Redesigning a minibinder for NrdI

The target is NrdI, the class Ib ribonucleoside-diphosphate reductase assembly flavoprotein from Corynebacterium.

Target sequence: MSKPEVLYWSSTGVTRRVAEEFNGKPLDSYEGGDYVLVLPTYGSPGNRTHAPASVKRLLSEHSDKLVGVIGVGNTNFGPDFCALAKYISREYRVPLIACVDLFLTQDNYDDIQDFLGRC

Starting minibinder, 94 residues: QLKRPAGVFKSMKDARDTFRDIVKEFLIRIGDGVELTDDQIDELFEELLKGPIDGKFRKKVEKLLGKHADKFIKQLEKFKEVLDYWLKEKKKKQ

Structure prediction before any mutation:
């Protein structure tokens, strides 16, 4: 019984704070197991799905271990809310576990904990 | 509702650091080259501690952020709700 690793990429700390509620670690702490990504969305229109280089590298080398993705953002940006996480979910055919609007709601927490417990 | 609202911040410093992070995330996300200094961000935080988001505060934000002000204010309303809840719960423990 092994729970997936929770790995995040974060520029400011907003995404990190969400990930740390689930013992999340930076990408460079990856140990080779199944993993969940916790990601923000940055950039302008036409670049919303651009992933940081370290995220691209992890996916290119270990996409077979990716089991889910969590987006962290701000619903005030409308359809672009969690665009990168949504893209990765579609592209790699893994569940979009939750989209978090700055702070975890109880529903967010429950959905993420339920997912992590099933793996 | 917010997960663990009574424990959402560990301290006033954590609340301030969280606010700085949220503001900087917004500025990166809009990508418009708008910047705020740490002092400007801290001043906004102190005003949120002192009272509600009022017309004077909104005008200050309009001068700082221009066309992004309304979206920024909506974000601050989300933060203010969390901050006020945390402050209320902290008082119960005194």

Every complex here is a computed model, and every binding outcome is a prediction rather than a measurement.

With the starting design as our reference, we begin with Q75F in the binder's fourth helix, and the modelled interaction gets weaker. The glutamine hydrogen-bonds to target N74 and rests against L102. The phenylalanine touches both but cannot make that bond, and binder K78 also loses its hydrogen bonds to target N74 and T75. This patch seems to need a polar partner.

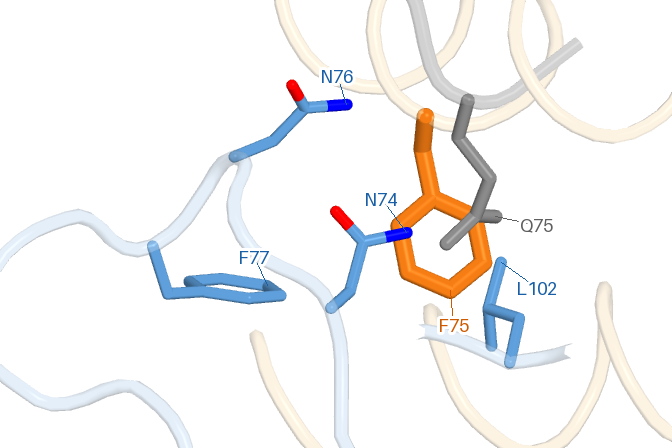
Q75F beside target N74, N76, F77 and L102, with the old side chain gray, the new one orange and target residues blue. Here and below, any dashes link polar atoms that lie close in one sampled model; a bond that most other predictions lack is treated as absent in the text.

Next come V8H in the binder's opening loop and I28Y in its first helix. Together they weaken the modelled interaction. V8 leans on target F103, whereas the more polar histidine finds no lasting partner. Position 28 stays against target Y42. Elsewhere, binder D21 gains a salt bridge to target R16, while binder R4 lets go of target E21 and Y109. We cannot tell which change is responsible.

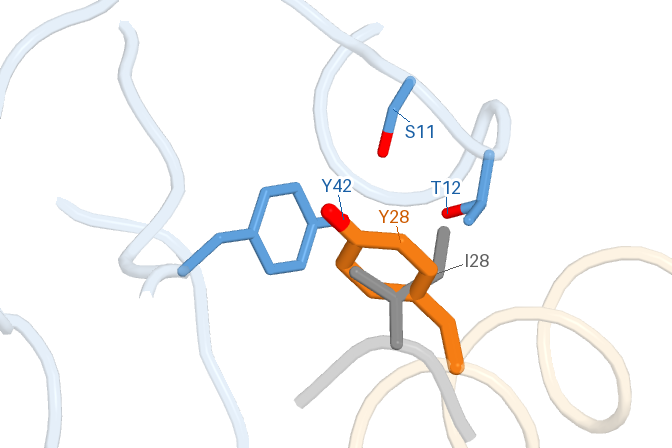
I28Y with target S11, T12 and Y42.

With F79L, in the fourth helix, the modelled interaction is weaker. Both side chains reach target F103, but leucine is smaller and may fit that ring less well than another aromatic does. Further away, binder E25 loses its hold on target Y42, and binder R4 its salt bridge to target E21.

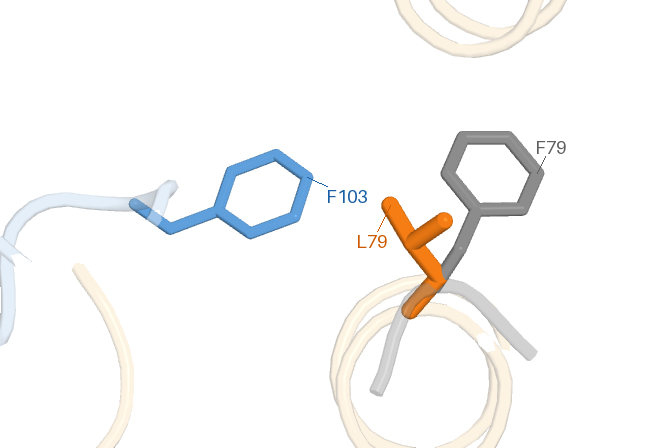
F79L next to target F103.

Pairing K3N in the opening loop with V82I in the fourth helix gives a weaker modelled interaction. K3 lies against target Q106, and the asparagine instead meets it through a hydrogen bond between backbones. Position 82 touches target F103 either way. These contacts do not explain the decline.

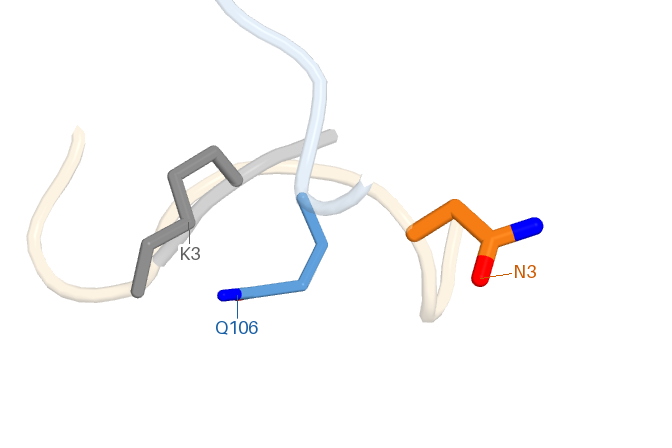
K3N near target Q106, with the old binder laid onto the new pose.

At the very tip of the binder, Q1F and L2A leave the modelled interaction about the same. Position 1 goes from grazing the target to having no stable contact, and position 2 trades target F103 for T105. The loop gains hydrogen bonds to the backbone of target F103 and Q106, while binder R4 leaves target E21 and Y109. Gains and losses may cancel, and the reference stays.

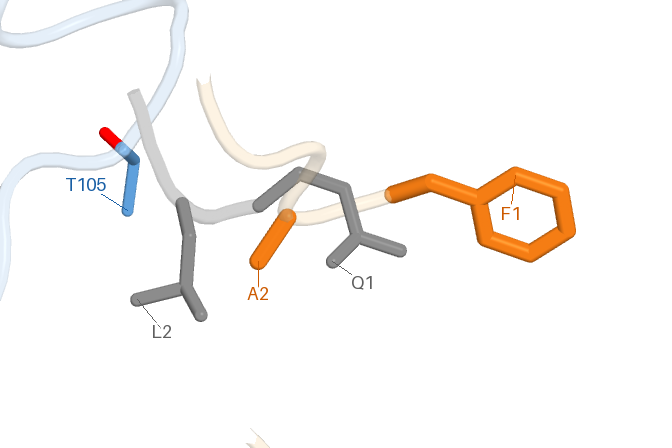
L2A and Q1F near target T105, with the old binder overlaid on the new pose.

Now take F9W in the opening loop with I30A in the first helix. The modelled interaction gets weaker. F9 sits against target F103, which the bulkier tryptophan only brushes, and alanine lacks the reach that brings I30 to target F77. New contacts between binder A6 and target L104 apparently cannot make up for less cover on these rings.

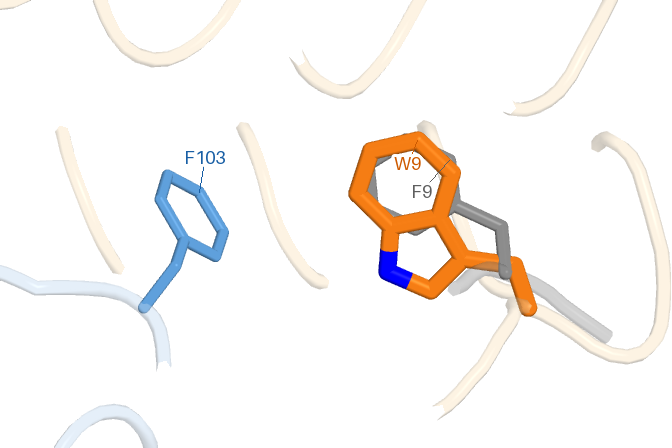
F9W beside target F103.

When F26Q in the first helix joins V82M in the fourth, the modelled interaction becomes much weaker. F26 lies against target F77, but the glutamine merely skims N74. Methionine keeps position 82 on target F103, yet binder F9 comes off that ring and binder I30 comes off target F77. Disturbing both hydrophobic patches could account for so large a loss, though neither change is tested alone.

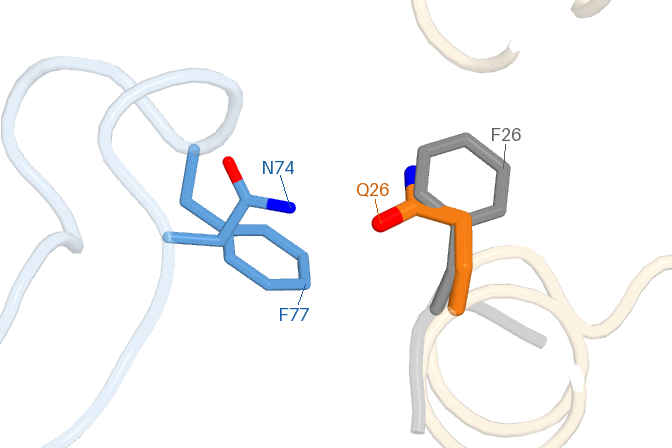
F26Q with target N74 and F77.

A variant with D17W and F26D, both in the first helix, has a weaker modelled interaction. Binder position 17 hardly reaches target R17 with either side chain. The aspartate at 26, like the glutamine before it, gives up target F77 for a glancing contact with N74. That shared loss suggests position 26 should be hydrophobic.

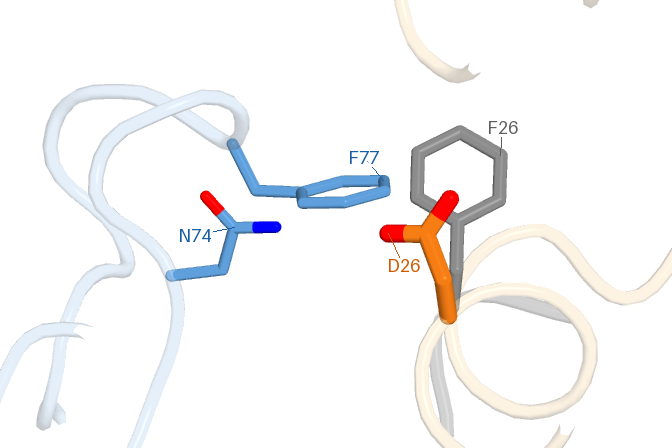
F26D with target N74 and F77.

R29Q, in the first helix, makes the modelled interaction stronger. The arginine forms a salt bridge with target D80, but it also puts a positive charge close to target R48. Glutamine gives up the bridge, keeps the hydrogen bond to the backbone of target T41 and the contact with F77, and bonds to R48 through its own backbone. Nearby, binder D21 gains a hydrogen bond to target T12, and binder E25 exchanges target Y42 for S11. Relief of charge repulsion is a plausible reason for the gain. This variant becomes the reference.

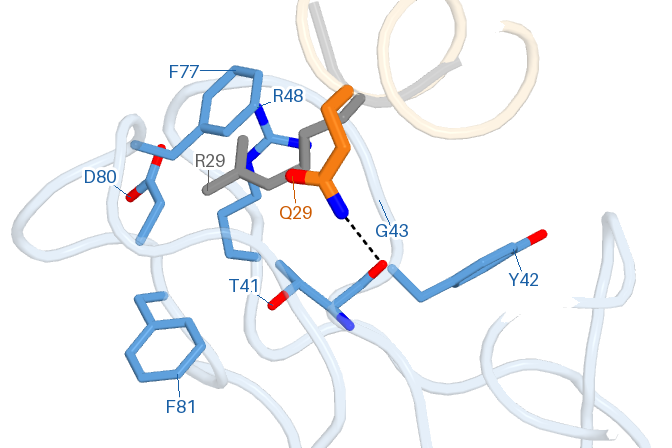
R29Q among target T41, Y42, R48, F77 and D80.

On that background, V82I alone weakens the modelled interaction. Valine and isoleucine both meet target F103, so the contacts offer no clear cause. Perhaps this spot on the fourth helix has little room for an extra carbon.

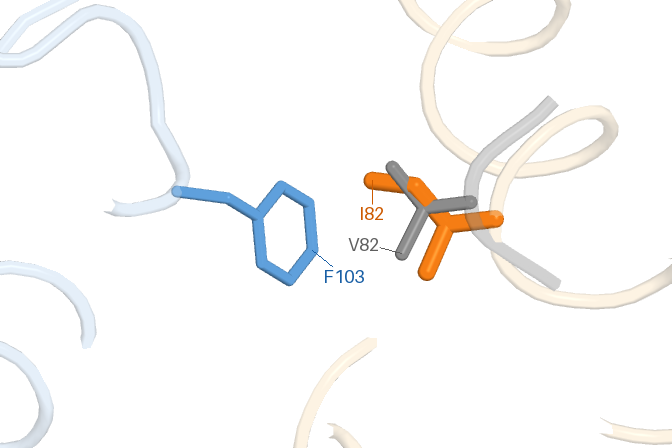
V82I next to target F103.

One helical turn away, F79Y makes no real difference to the modelled interaction. The ring still lies against target F103, and the added hydroxyl finds no new partner. Set beside the leucine result, this suggests that the aromatic ring is what matters. The reference keeps F79.

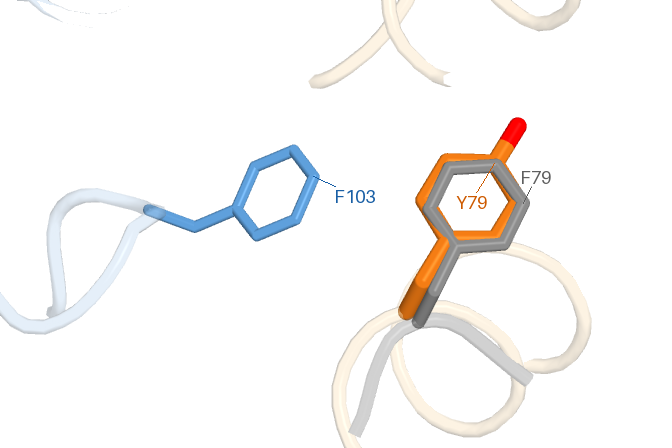
F79Y next to target F103.

Combine F79Y with the reversal Q29R, and the modelled interaction gets weaker. Y79 remains on target F103, but the arginine brings its charge back beside target R48, and the recently gained hydrogen bonds to target T12 and S11 disappear. Since F79Y alone is neutral, the arginine is the likely cause.

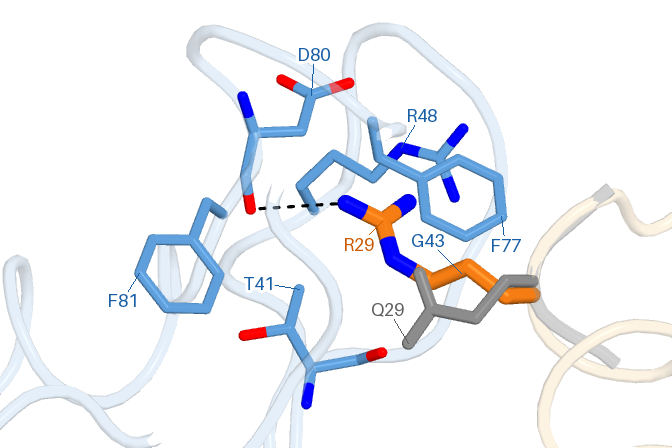
Q29R among target T41, R48, F77 and D80.

At the same position, Q29V leaves the modelled interaction roughly level. Valine loses the glutamine's hydrogen bonds to target T41 and R48 and simply nestles against Y42 and F77. Those bonds therefore look dispensable, which supports the idea that the benefit lies in removing arginine. The reference retains Q29.

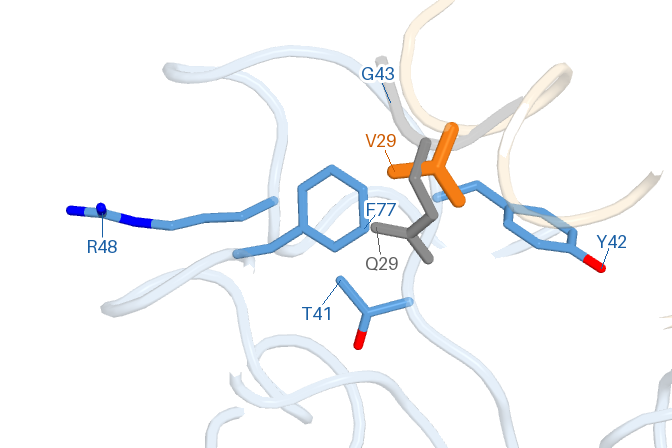
Q29V with target T41, Y42, R48 and F77.

Next we have D21E in the first helix and G31N in the loop just after it. The modelled interaction gets stronger. Binder D21 forms a salt bridge with target R17, and the longer glutamate reaches both R16 and R17, touching G13 while keeping T12. At position 31, glycine only grazes target P45, whereas asparagine hydrogen-bonds to S44 and the backbone of G43. Binder E25 also regains target Y42. Either change could be helping, and both join R29Q in the new reference.

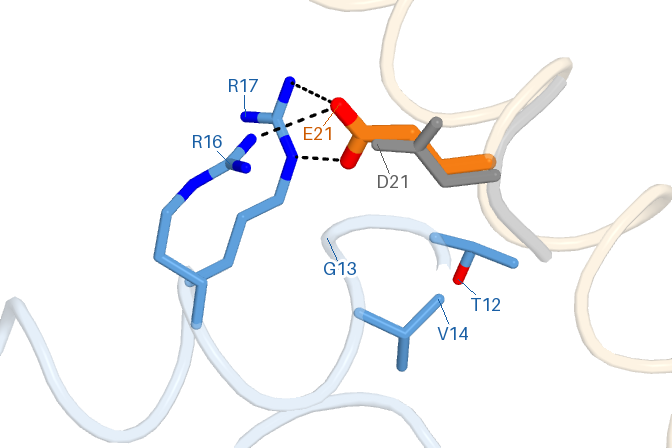
D21E with target T12, G13, V14, R16 and R17.

Q75F returns on this reference, and the modelled interaction comes out weaker. The hydrogen bond to target N74 gives way to a nonpolar contact with L102. This time binder K78 keeps its bonds, which points to the glutamine's own hydrogen bond as worth having.

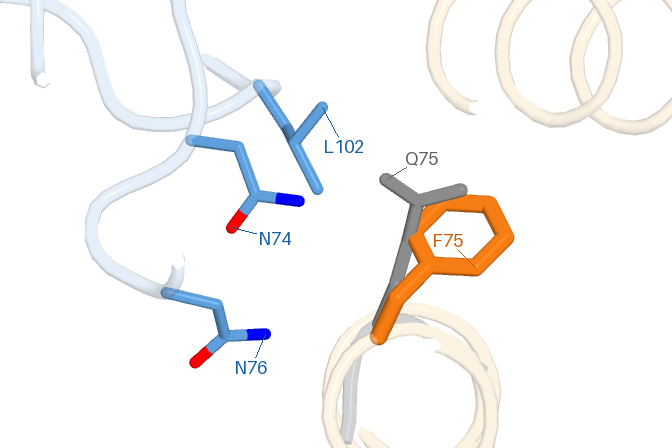
Q75F with target N74, N76 and L102.

Back in the opening loop, the modelled interaction is essentially unchanged by A6V. Alanine has no settled contact, while valine touches target Q106 and Y109 and pairs its backbone with that of L104. Added contacts evidently need not improve a prediction, and the change is not kept.

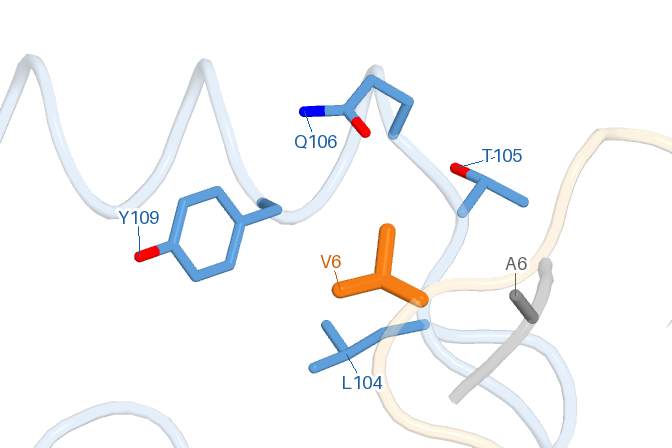
A6V near target L104, T105, Q106 and Y109, with the old binder laid onto the new pose.

With G7Q in that loop and E46D in the second helix, the modelled interaction holds about steady. Unlike glycine, the glutamine engages the target, hydrogen-bonding to the backbone of R17 and L104. Position 46 makes no lasting contact before or after. The cost of ordering a flexible loop might offset the new bonds. Neither change is carried forward.

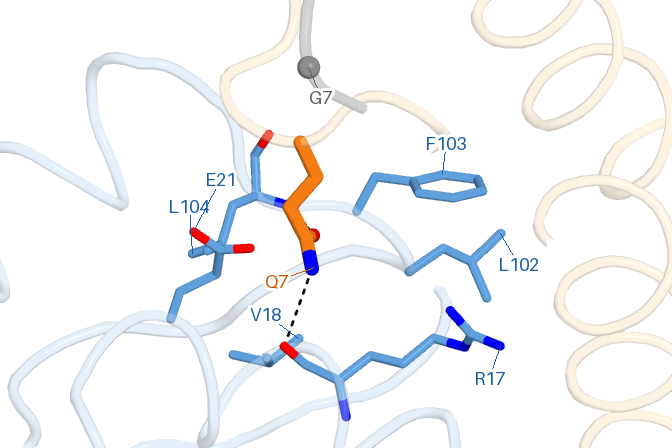
G7Q near target R17, E21, F103 and L104, with the old binder overlaid on the new pose.

E62K in the third helix, together with Q75F, makes the modelled interaction much weaker. Position 75 again swaps its bond to target N74 for contact with L102. In addition, binder E25 and Q29 no longer rest on target Y42, and binder N31 loses its hydrogen bond to target G43. The drop exceeds that for Q75F alone, so E62K appears to add a cost, presumably an indirect one, since neither residue at 62 holds a contact with the target.

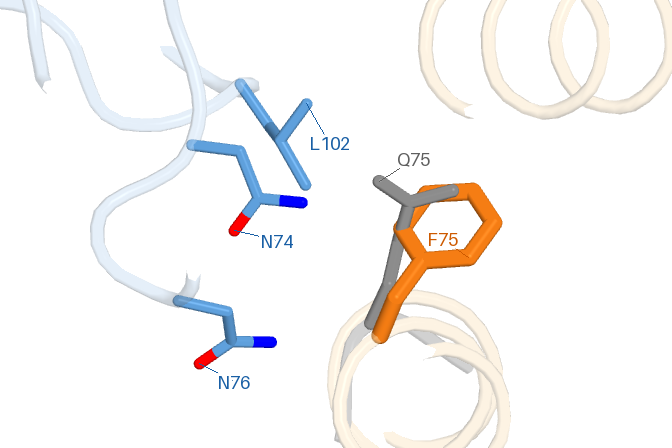
Q75F beside target N74, N76 and L102.

The best design overall thus carries D21E, R29Q and G31N. Its interface is predicted with confidence, and its modelled interaction is much stronger than that of the starting design.

Final sequence: QLKRPAGVFKSMKDARDTFREIVKEFLIQINDGVELTDDQIDELFEELLKGPIDGKFRKKVEKLLGKHADKFIKQLEKFKEVLDYWLKEKKKKQ

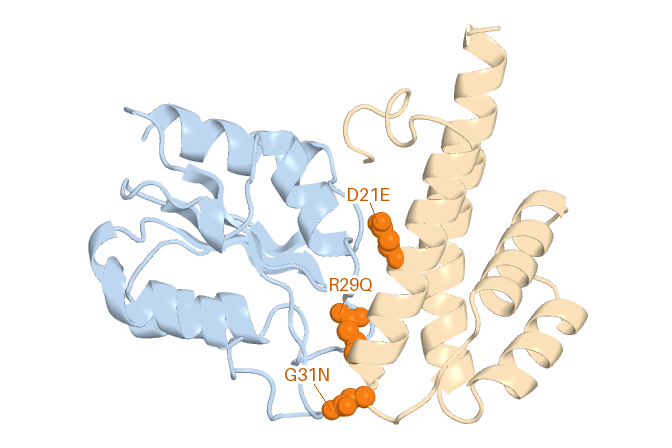
The whole final complex, with the target pale blue, the binder pale orange and the side chains that differ from the start as orange spheres.

So what does NrdI want from a binder? The predictions favor hydrophobic cover for its F103 and F77. Binder F9, I22, F79 and V82 surround target F103, with phenylalanine or tyrosine suited to position 79 and valine preferred over isoleucine at 82. Binder F26 and I30 cover target F77, and variants that make 26 polar or shrink 30 fare worse, although each carries a second change.

Around those patches, the predictions favor well-matched polar groups: binder Q75 and K78 facing target N74, T75 and D101, and binder E25 facing target T12 and Y42. They also favor, as a pair, a glutamate at binder position 21 to reach target R16 and R17 and an asparagine at 31 to meet target G43 and S44. Binder position 29, beside target R48, does best uncharged, as glutamine or valine. The things to avoid are arginine at 29, phenylalanine at 75 and leucine at 79, while extra contacts from the opening loop bring no predicted gain.